Designing an antibody against a methionine-rich protein surface

A lone phenylalanine sits among a crowd of methionines at this site on the nascent polypeptide-associated complex protein of Methanothermobacter marburgensis. The greasy surface spans helix, strands and loops, with a few polar side chains mixed in. Every structure and every verdict on binding here comes from computation, not measurement.

Target: MIPGMGMNPKQLKQMQRAMKQMGMDMKDLRGVEEVVIKLKKKEIIIKNPRVNVMDFMGQKTYQVTGKARECDLEAEVKIPDDDIELVMNQTGVSREEATRALQETGGDLAEAIMRLS

Starting antibody Fv: VH: QVQLQQSGPRLVRPSQTLSLTCAISGDSVSNSNSAWSWIRQSPSRGLEWLGRTYFYIKWRNDYAVSVKSRITVNPDTSRNQFTLQLNSVTPEDTALYYCARASSGGLLPLLSPFDYWGQGTLVTVSS VL: QSALTQPASVSGSPGQSITISCTGTSSDEDFMIFVNWYQQHPDKAPKVLLYEASKRASGVSSRFSGSKSGNTASLTISGLQAEDQADYHCSSPAAKGRVVFGGGTKLTVL

The two are predicted to dock like this:
Amino acid sequence: MIPGMGMNPKQLKQMQRAMKQMGMDMKDLRGVEEVVIKLKKKEIIIKNPRVNVMDFMGQKTYQVTGKARECDLEAEVKIPDDDIELVMNQTGVSREEATRALQETGGDLAEAIMRLS
Amino acid sequence: QVQLQQSGPRLVRPSQTLSLTCAISGDSVSNSNSAWSWIRQSPSRGLEWLGRTYFYIKWRNDYAVSVKSRITVNPDTSRNQFTLQLNSVTPEDTALYYCARASSGGLLPLLSPFDYWGQGTLVTVSS
Amino acid sequence: QSALTQPASVSGSPGQSITISCTGTSSDEDFMIFVNWYQQHPDKAPKVLLYEASKRASGVSSRFSGSKSGNTASLTISGLQAEDQADYHCSSPAAKGRVVFGGGTKLTVL
């Protein structure tokens, strides 16, 4: 439930005063351009969000509303030189082509060779 | 489906402690979207909210002024239940006791209605 | 809120509309936006009808409606039916995390 949904400004003020008397101080955080949530292998990005801050007895909680976009952090696969050379020797392709095939297959030698054959 | 099952004695002597238990199924007592209350009802006073326990960052309690000096409401996460202790009872504590849940999505269970109630336990305080 | 006042009883005939009031003190007007309404049949626990003064709980007939003005909330039951005969309670949150109930209203369907 989003506090204040469907309320005019007078009703919203009334709600905020009641909540404050309960020890729940809720305010809009103005000027937010984006919210970024960084995970181990991806980011969630919300541009131009509505951000509400709830301060309950000194503990702050941020409620973020908006359209989220996920951005996977590409894992850079470290490709050993020996693997690149093996693909080159088996397929006859350039070093650049062998490296690209190994990156596209996540370092899988057999799959990279098969795709270039 | 959420269900609240009450248990406890129905007769308590004056000056003793009234103790009731509310077992929860279909939700967790530690769910931060929920708050857990005791409410009693008598012909002379109608419905009367007594107090609650809930988890928001830490365990918290709120108690009605009329019973604040005598009441304790505790969670029991291992048994998924919560309890009422009301000390030093008098015949004026005779009532039908309910446990109840208030729940919402997010931080507003304290502003939410009581959507599930236990079956009720009539407690008589008499010598 | 320190107290909510309801009429002790209300009556109506089948098909009529009736209204039950719930009045707080003037200093507690802000809490009236969170008034809840409950229906209670004999020997049963209360059942939520309305919350936030006017929003219907899931499965509740559109014959039940609510409003507020100042420090008074109102429950209106239209198209009164025999099964509406019950006790009706209002409640609201109050300062310092407390909850208050009104005294209850017995509805008799004639």

Numbering runs sequentially along each chain. Antibody residues are marked VH or VL, and the rest belong to the target. Initially, VH CDR2 meets the strands around target Phe56, VH CDR3 lays leucines against methionines, and VL CDR1 follows the helix. Each variant is built on and compared with the best design so far, and its mutations are dropped unless I say otherwise.

The change to valine in place of VH Arg60, methionine in place of VH Leu107 and histidine in place of VL Ile33 is predicted to hurt binding slightly. The histidine meets Gln11 instead of Gln14 and Met15, VH position 107 leaves Met54, and VH Tyr56 loses its hydrogen bond to Thr61. These losses probably outweigh the valine's added contact with Met57.

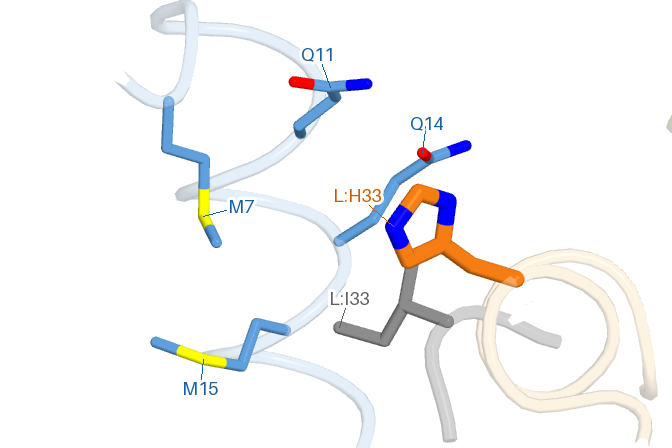
Histidine in place of VL Ile33 near target Gln11, Gln14 and Met15, with the old side chain gray, the new one orange and target residues blue. Here and below, any dashes link polar atoms that lie close in one sampled model; some don't hold up in repeat predictions, and the text doesn't count them.

Now, when it comes to phenylalanine in place of VH Leu108, lysine in place of VL Glu29 and tyrosine in place of VL Phe34, predicted binding gets worse. The original residues touch Met1, Pro3, Gln14, Met15 and Ala18. The variant cannot be placed reliably on the target, so the cause stays open.

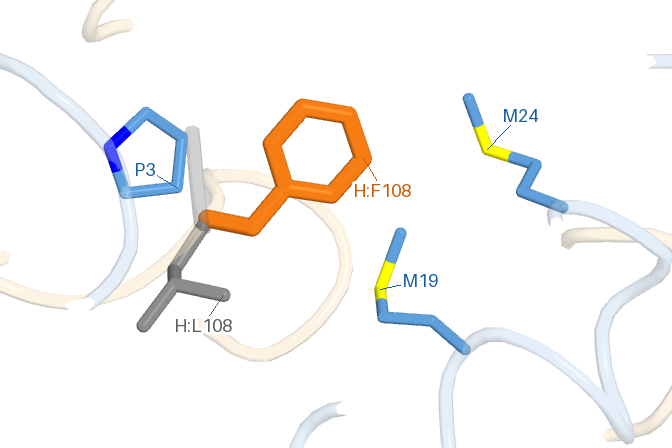
Phenylalanine in place of VH Leu108 near target Pro3, Met19 and Met24, with the old binder laid onto the new pose.

For phenylalanine in place of VH Leu111, serine in place of VL Glu29 and leucine in place of VL Gly97, the model expects binding to hold. The ring keeps Met19 and Met22 and adds Met24, while the new leucine reaches Met22 and Phe56. Losing the backbone hydrogen bond from VL Lys96 to Gln21 may offset those gains.

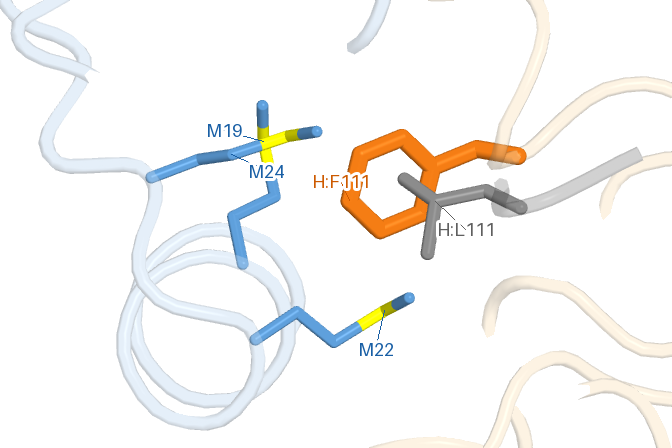
Phenylalanine in place of VH Leu111, with target Met19, Met22 and Met24.

My guess from the modelling is that serine in place of VH Ala102, phenylalanine in place of VH Leu111 and valine in place of VL Ala53 leave binding about unchanged. Only the phenylalanine steadily touches the target. It gains Ala18 and Met24, but VL gives up contacts with Ala18 and Met22, which looks like an even trade.

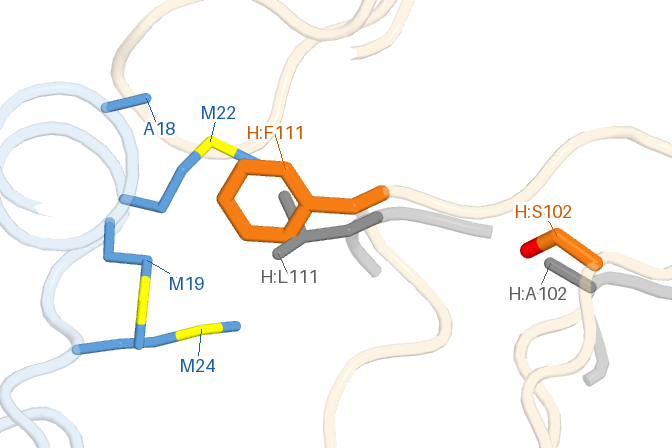
Phenylalanine in place of VH Leu111 and serine in place of VH Ala102, with target Ala18, Met19, Met22 and Met24.

Within the binding region, aspartate in place of VH Leu111, glutamine in place of VL Asp30 and tyrosine in place of VL Ala94 are predicted to disfavor binding. No trustworthy pose emerges. Still, a charge where leucine meets Met19 and Met22 is plausibly costly, and neutral glutamine cannot keep the salt bridge to Arg17.

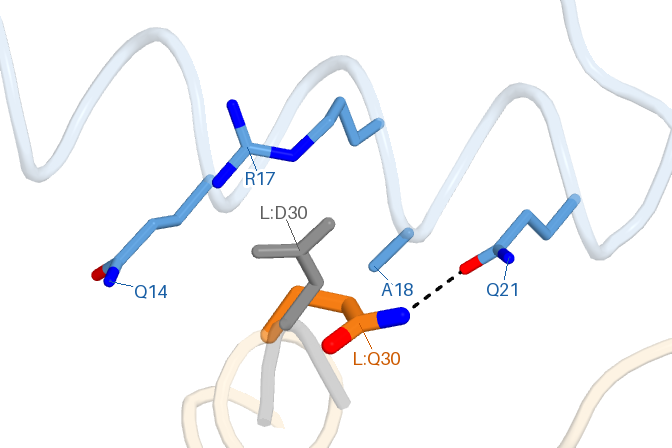
Glutamine in place of VL Asp30, with target Gln14, Arg17, Ala18 and Gln21.

The change to phenylalanine in place of VH Arg60, serine in place of VH Gly105 and phenylalanine in place of VH Leu111 helps predicted binding slightly. VH Phe60 keeps Phe56 and adds Met57, VH Phe111 adds Met24, and the serine, like the glycine, only grazes Met1. Aromatic rings pair well with methionine's polarizable sulfur, and it may matter that nothing is lost elsewhere. This becomes the best design so far.

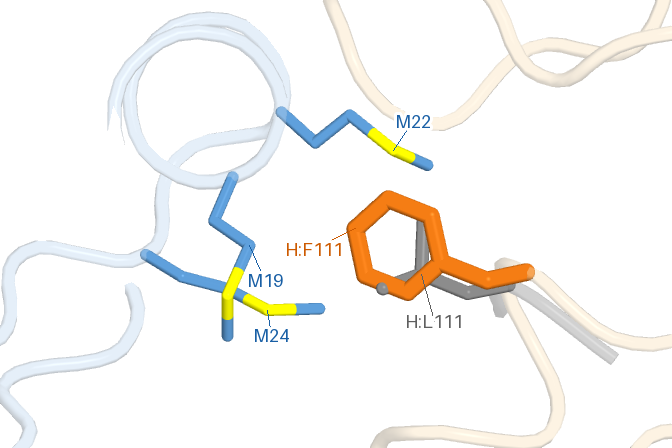
Phenylalanine in place of VH Leu111 beside target Met19, Met22 and Met24.

When it comes to tyrosine in place of VH Ser104, phenylalanine in place of VH Leu107 and methionine in place of VH Phe111, predicted binding stays where it was. The methionine covers the same three target methionines, suggesting that a ring is optional there. The new phenylalanine trades Met24 and Phe56 for Pro3, and the serine's hydrogen bond to Met1 goes, with no evident net cost.

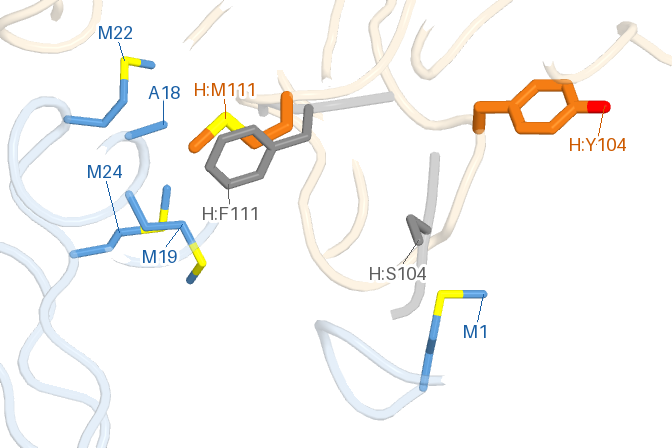
Methionine in place of VH Phe111 and tyrosine in place of VH Ser104, with target Met1, Met19, Met22 and Met24.

For serine in place of VL Asp30, tryptophan in place of VL Lys96 and tyrosine in place of VL Gly97, the model expects binding to fall. The tyrosine spreads over Met22, Gly23, Met24, Phe56 and Met57, and the backbone bond at VL position 96 shifts from Gln21 to Met22. Serine bonds to Gln21 but gives up the Arg17 salt bridge, a loss the extra packing may not repay.

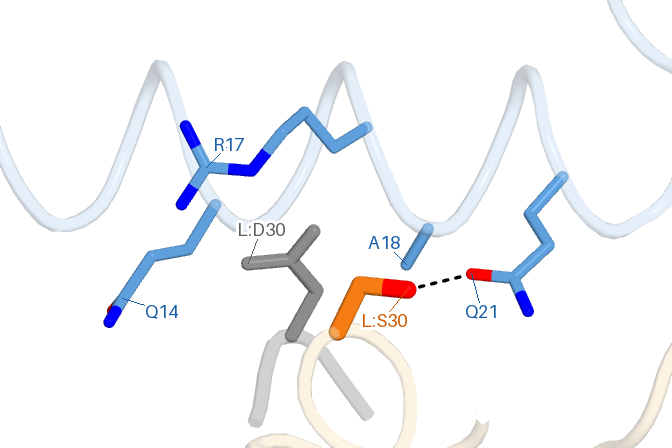
Serine in place of VL Asp30, with target Arg17, Ala18 and Gln21.

My reading of the prediction is that proline in place of VH Leu107, leucine in place of VL Asp28 and valine in place of VL Glu29 leave binding unchanged. Proline lets go of Met24, Met54 and Phe56, but VH Leu108 picks up Met24 and Phe56, apparently compensating. The valine bonds to Gln14 through its backbone, and VL position 28 stays off the target.

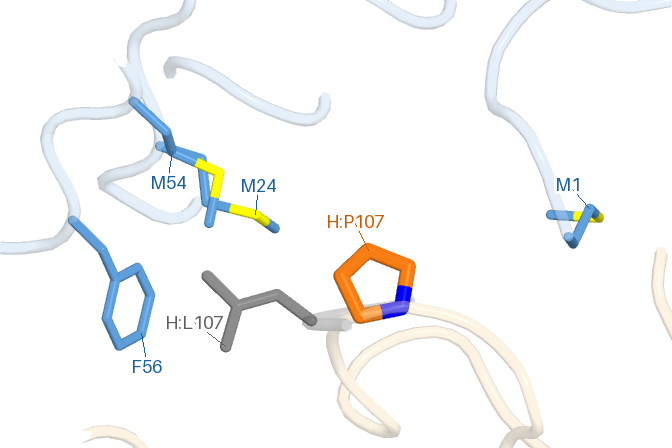
Proline in place of VH Leu107, with target Met1, Met24, Met54 and Phe56.

Asparagine in place of VH Lys58, arginine in place of VL Phe31 and isoleucine in place of VL Tyr51 disfavor binding in the model. Arginine hydrogen-bonds to Gln21 but abandons Met22, and the isoleucine, a framework residue, loses the tyrosine's contact with Met1. VH position 58 still just brushes Gln59, so I suspect the lost aromatic packing.

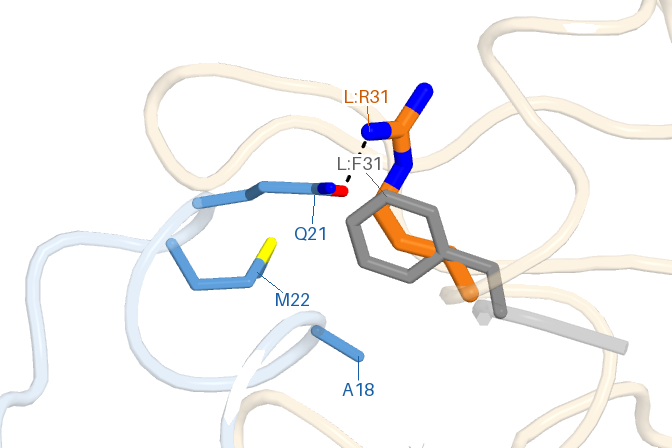
Arginine in place of VL Phe31, with target Ala18, Gln21 and Met22.

The change to proline in place of VH Leu107, alanine in place of VH Ser112 and asparagine in place of VL Lys96 is neutral for predicted binding. Proline keeps only Met54 while VH Leu108 takes over Met24, and the alanine makes no lasting contact. Asparagine preserves the Gln21 hydrogen bond, which makes sense for a bond between backbones.

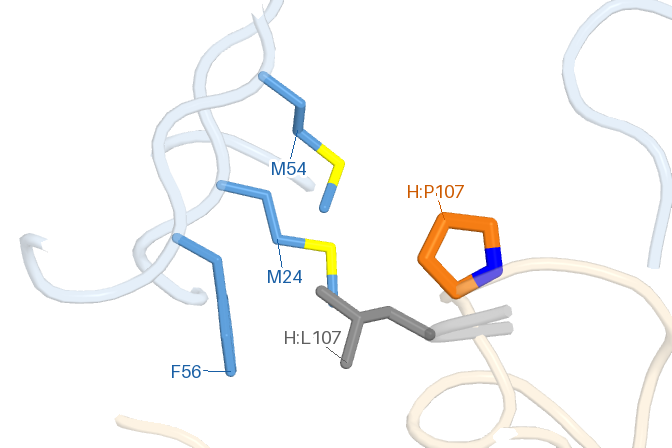
Proline in place of VH Leu107 near target Met24, Met54 and Phe56.

Now, with methionine in place of VH Phe60, glycine in place of VL Phe31 and glutamate in place of VL Ala94, computed binding gets worse. The pose is too uncertain to read. Possible causes are removing the rings that meet Phe56 and the helix, and putting a charge near Met22.

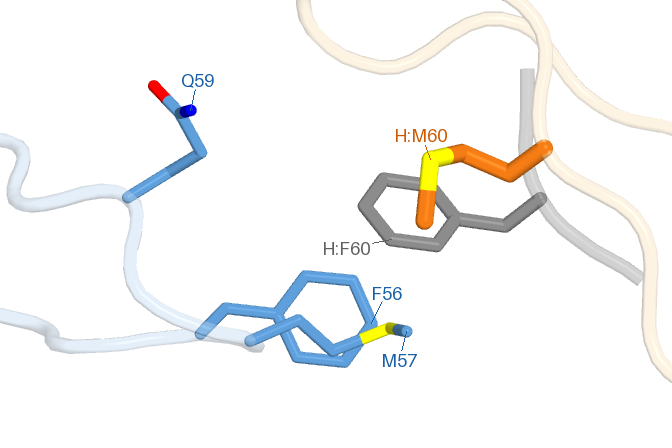
Methionine in place of VH Phe60, with target Phe56, Met57 and Gln59.

For phenylalanine in place of VH Leu108, isoleucine in place of VL Phe31 and leucine in place of VL Arg98, the model expects binding to fall. The new ring reaches beyond Pro3 to Met19, Met24 and Met54, but isoleucine misses Met22 and VH Tyr56 comes off Thr61. Being hydrophobic may not be enough at VL position 31.

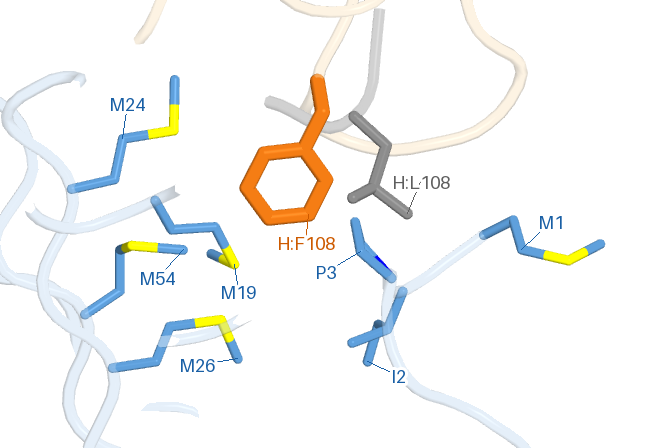
Phenylalanine in place of VH Leu108, with target Pro3, Met19, Met24 and Met54.

My guess, going by the model, is that asparagine in place of VH Lys58, tryptophan in place of VL Lys55 and phenylalanine in place of VL Gly97 weaken binding. Both lysines are peripheral. The phenylalanine covers the same patch as the earlier tyrosine, and again VH Leu108 loses Pro3 and VH Leu110 loses Met24. A ring here may crowd VH CDR3.

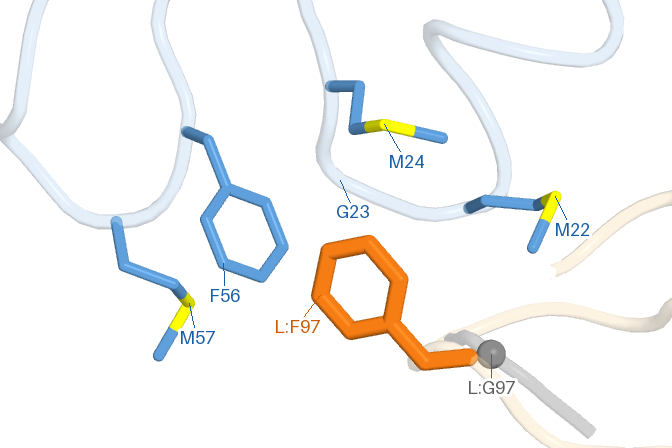
Phenylalanine in place of VL Gly97, with target Met22, Met24, Phe56 and Met57.

Within the binding loops, isoleucine in place of VH Val29, phenylalanine in place of VH Tyr56 and arginine in place of VH Phe60 have a neutral predicted influence. Without its hydroxyl, the ring at VH position 56 cannot hydrogen-bond to Thr61, but it rests against target Thr61 and Phe56. Arginine drops Met57, and the isoleucine sits outside the interface. Neither lost interaction seems essential.

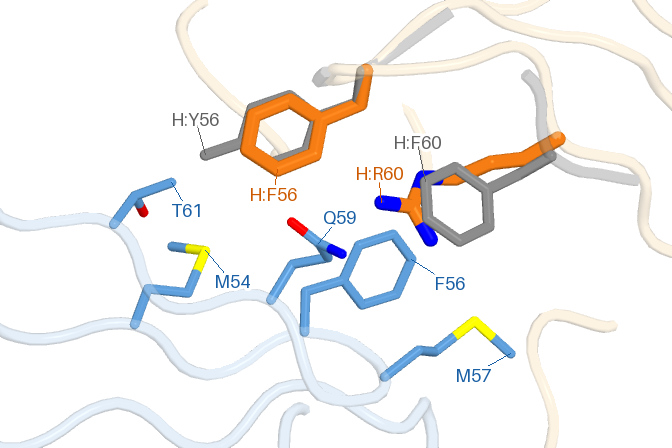
Phenylalanine in place of VH Tyr56 and arginine in place of VH Phe60, with target Phe56, Met57 and Thr61.

The change to proline in place of VH Leu107, alanine in place of VH Ser112 and leucine in place of VL Asp28 is predicted to help binding slightly. Of these, only proline touches the target, retaining Met54. The benefit may be indirect, as VH Leu108 gains Met24, VH Leu110 gains Phe56 and VL Asp30 bonds to Gln21. Each mutation also appears in a neutral variant, so none earns the credit alone. This is now the best design so far.

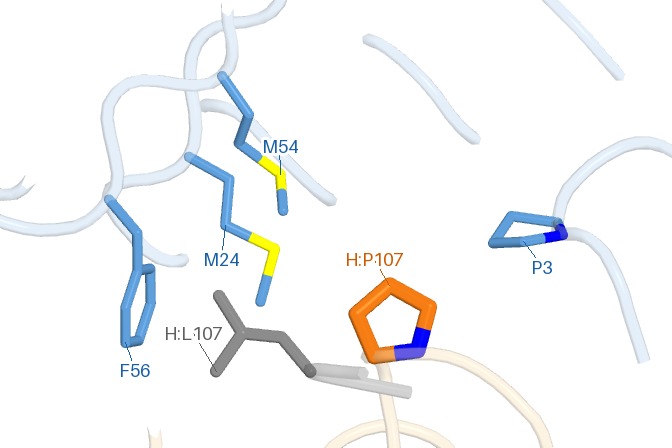
Proline in place of VH Leu107, with target Pro3, Met24, Met54 and Phe56.

When it comes to arginine in place of VH Lys58, phenylalanine in place of VH Pro109 and valine in place of VL Glu29, predicted binding gets better. Their own contacts do not explain it: as before, the first skims Gln59, the second has no steady partner and the third bonds to Gln14 by its backbone. VH Pro107 gains Met24 and Phe56, and VH Tyr56 settles against Thr61, so the loops may be seated better. All three mutations carry forward.

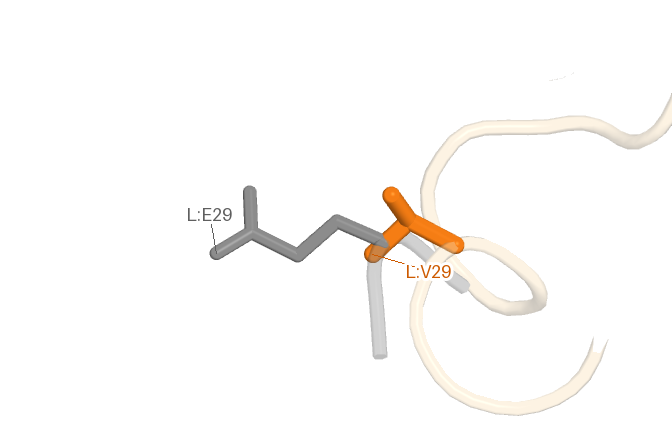
Valine in place of VL Glu29, with no target residue close enough to draw.

For arginine in place of VH Phe60, glycine in place of VL Phe31 and leucine in place of VL Gly97, the model expects binding to fall sharply. Glycine leaves only a faint touch on Ala18 where the ring covered Ala18, Gln21 and Met22. The leucine reaches Met22 and Phe56, but VH CDR2 loses packing on Phe56 and Thr61. The arginine and leucine each occur in neutral variants, making the glycine my main suspect.

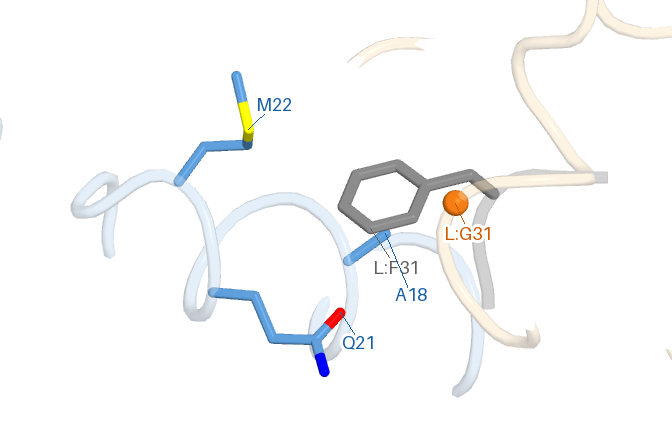
Glycine in place of VL Phe31, with target Ala18, Gln21 and Met22.

The best design overall carries VH Arg58, Phe60, Ser105, Pro107, Phe109, Phe111 and Ala112, plus VL Leu28 and Val29. It is predicted to bind far better than the start, with moderate confidence in the modelled interface.

Final design: VH: QVQLQQSGPRLVRPSQTLSLTCAISGDSVSNSNSAWSWIRQSPSRGLEWLGRTYFYIRWFNDYAVSVKSRITVNPDTSRNQFTLQLNSVTPEDTALYYCARASSSGPLFLFAPFDYWGQGTLVTVSS VL: QSALTQPASVSGSPGQSITISCTGTSSLVDFMIFVNWYQQHPDKAPKVLLYEASKRASGVSSRFSGSKSGNTASLTISGLQAEDQADYHCSSPAAKGRVVFGGGTKLTVL

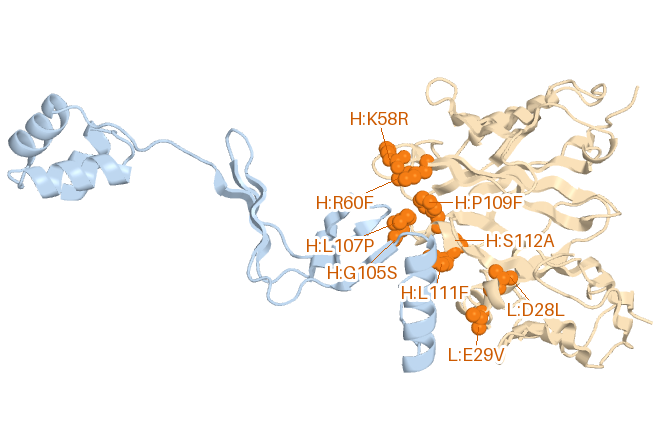
The whole final complex, with the target pale blue, the binder pale orange and side chains that differ from the start as orange spheres.

Because the mutations come in groups, the lessons for single positions are inferences. Over the methionines and target Phe56, the predictions favor a hydrophobic VH CDR3, here VH Pro107, Leu108, Leu110 and Phe111, with leucine or methionine also tolerated at that last position. The strands suit the nonpolar surfaces of VH Tyr54, Tyr56, Ile57 and Phe60, though arginine can serve at VH position 60. Along the helix, the predictions favor an acid at VL position 30 facing Arg17 and a phenylalanine at VL position 31 reaching Met22, with VL Ile33 and VL Phe34 covering Met15. VL positions 29 and 96 bond through the backbone and accept some variety.

The predictions argue against replacing VL Asp30 or VL Phe31, placing an acid at VH position 111, or putting a ring at VL position 97 or VH position 108. They favor added hydrophobic contact that leaves the neighboring loops seated on the target.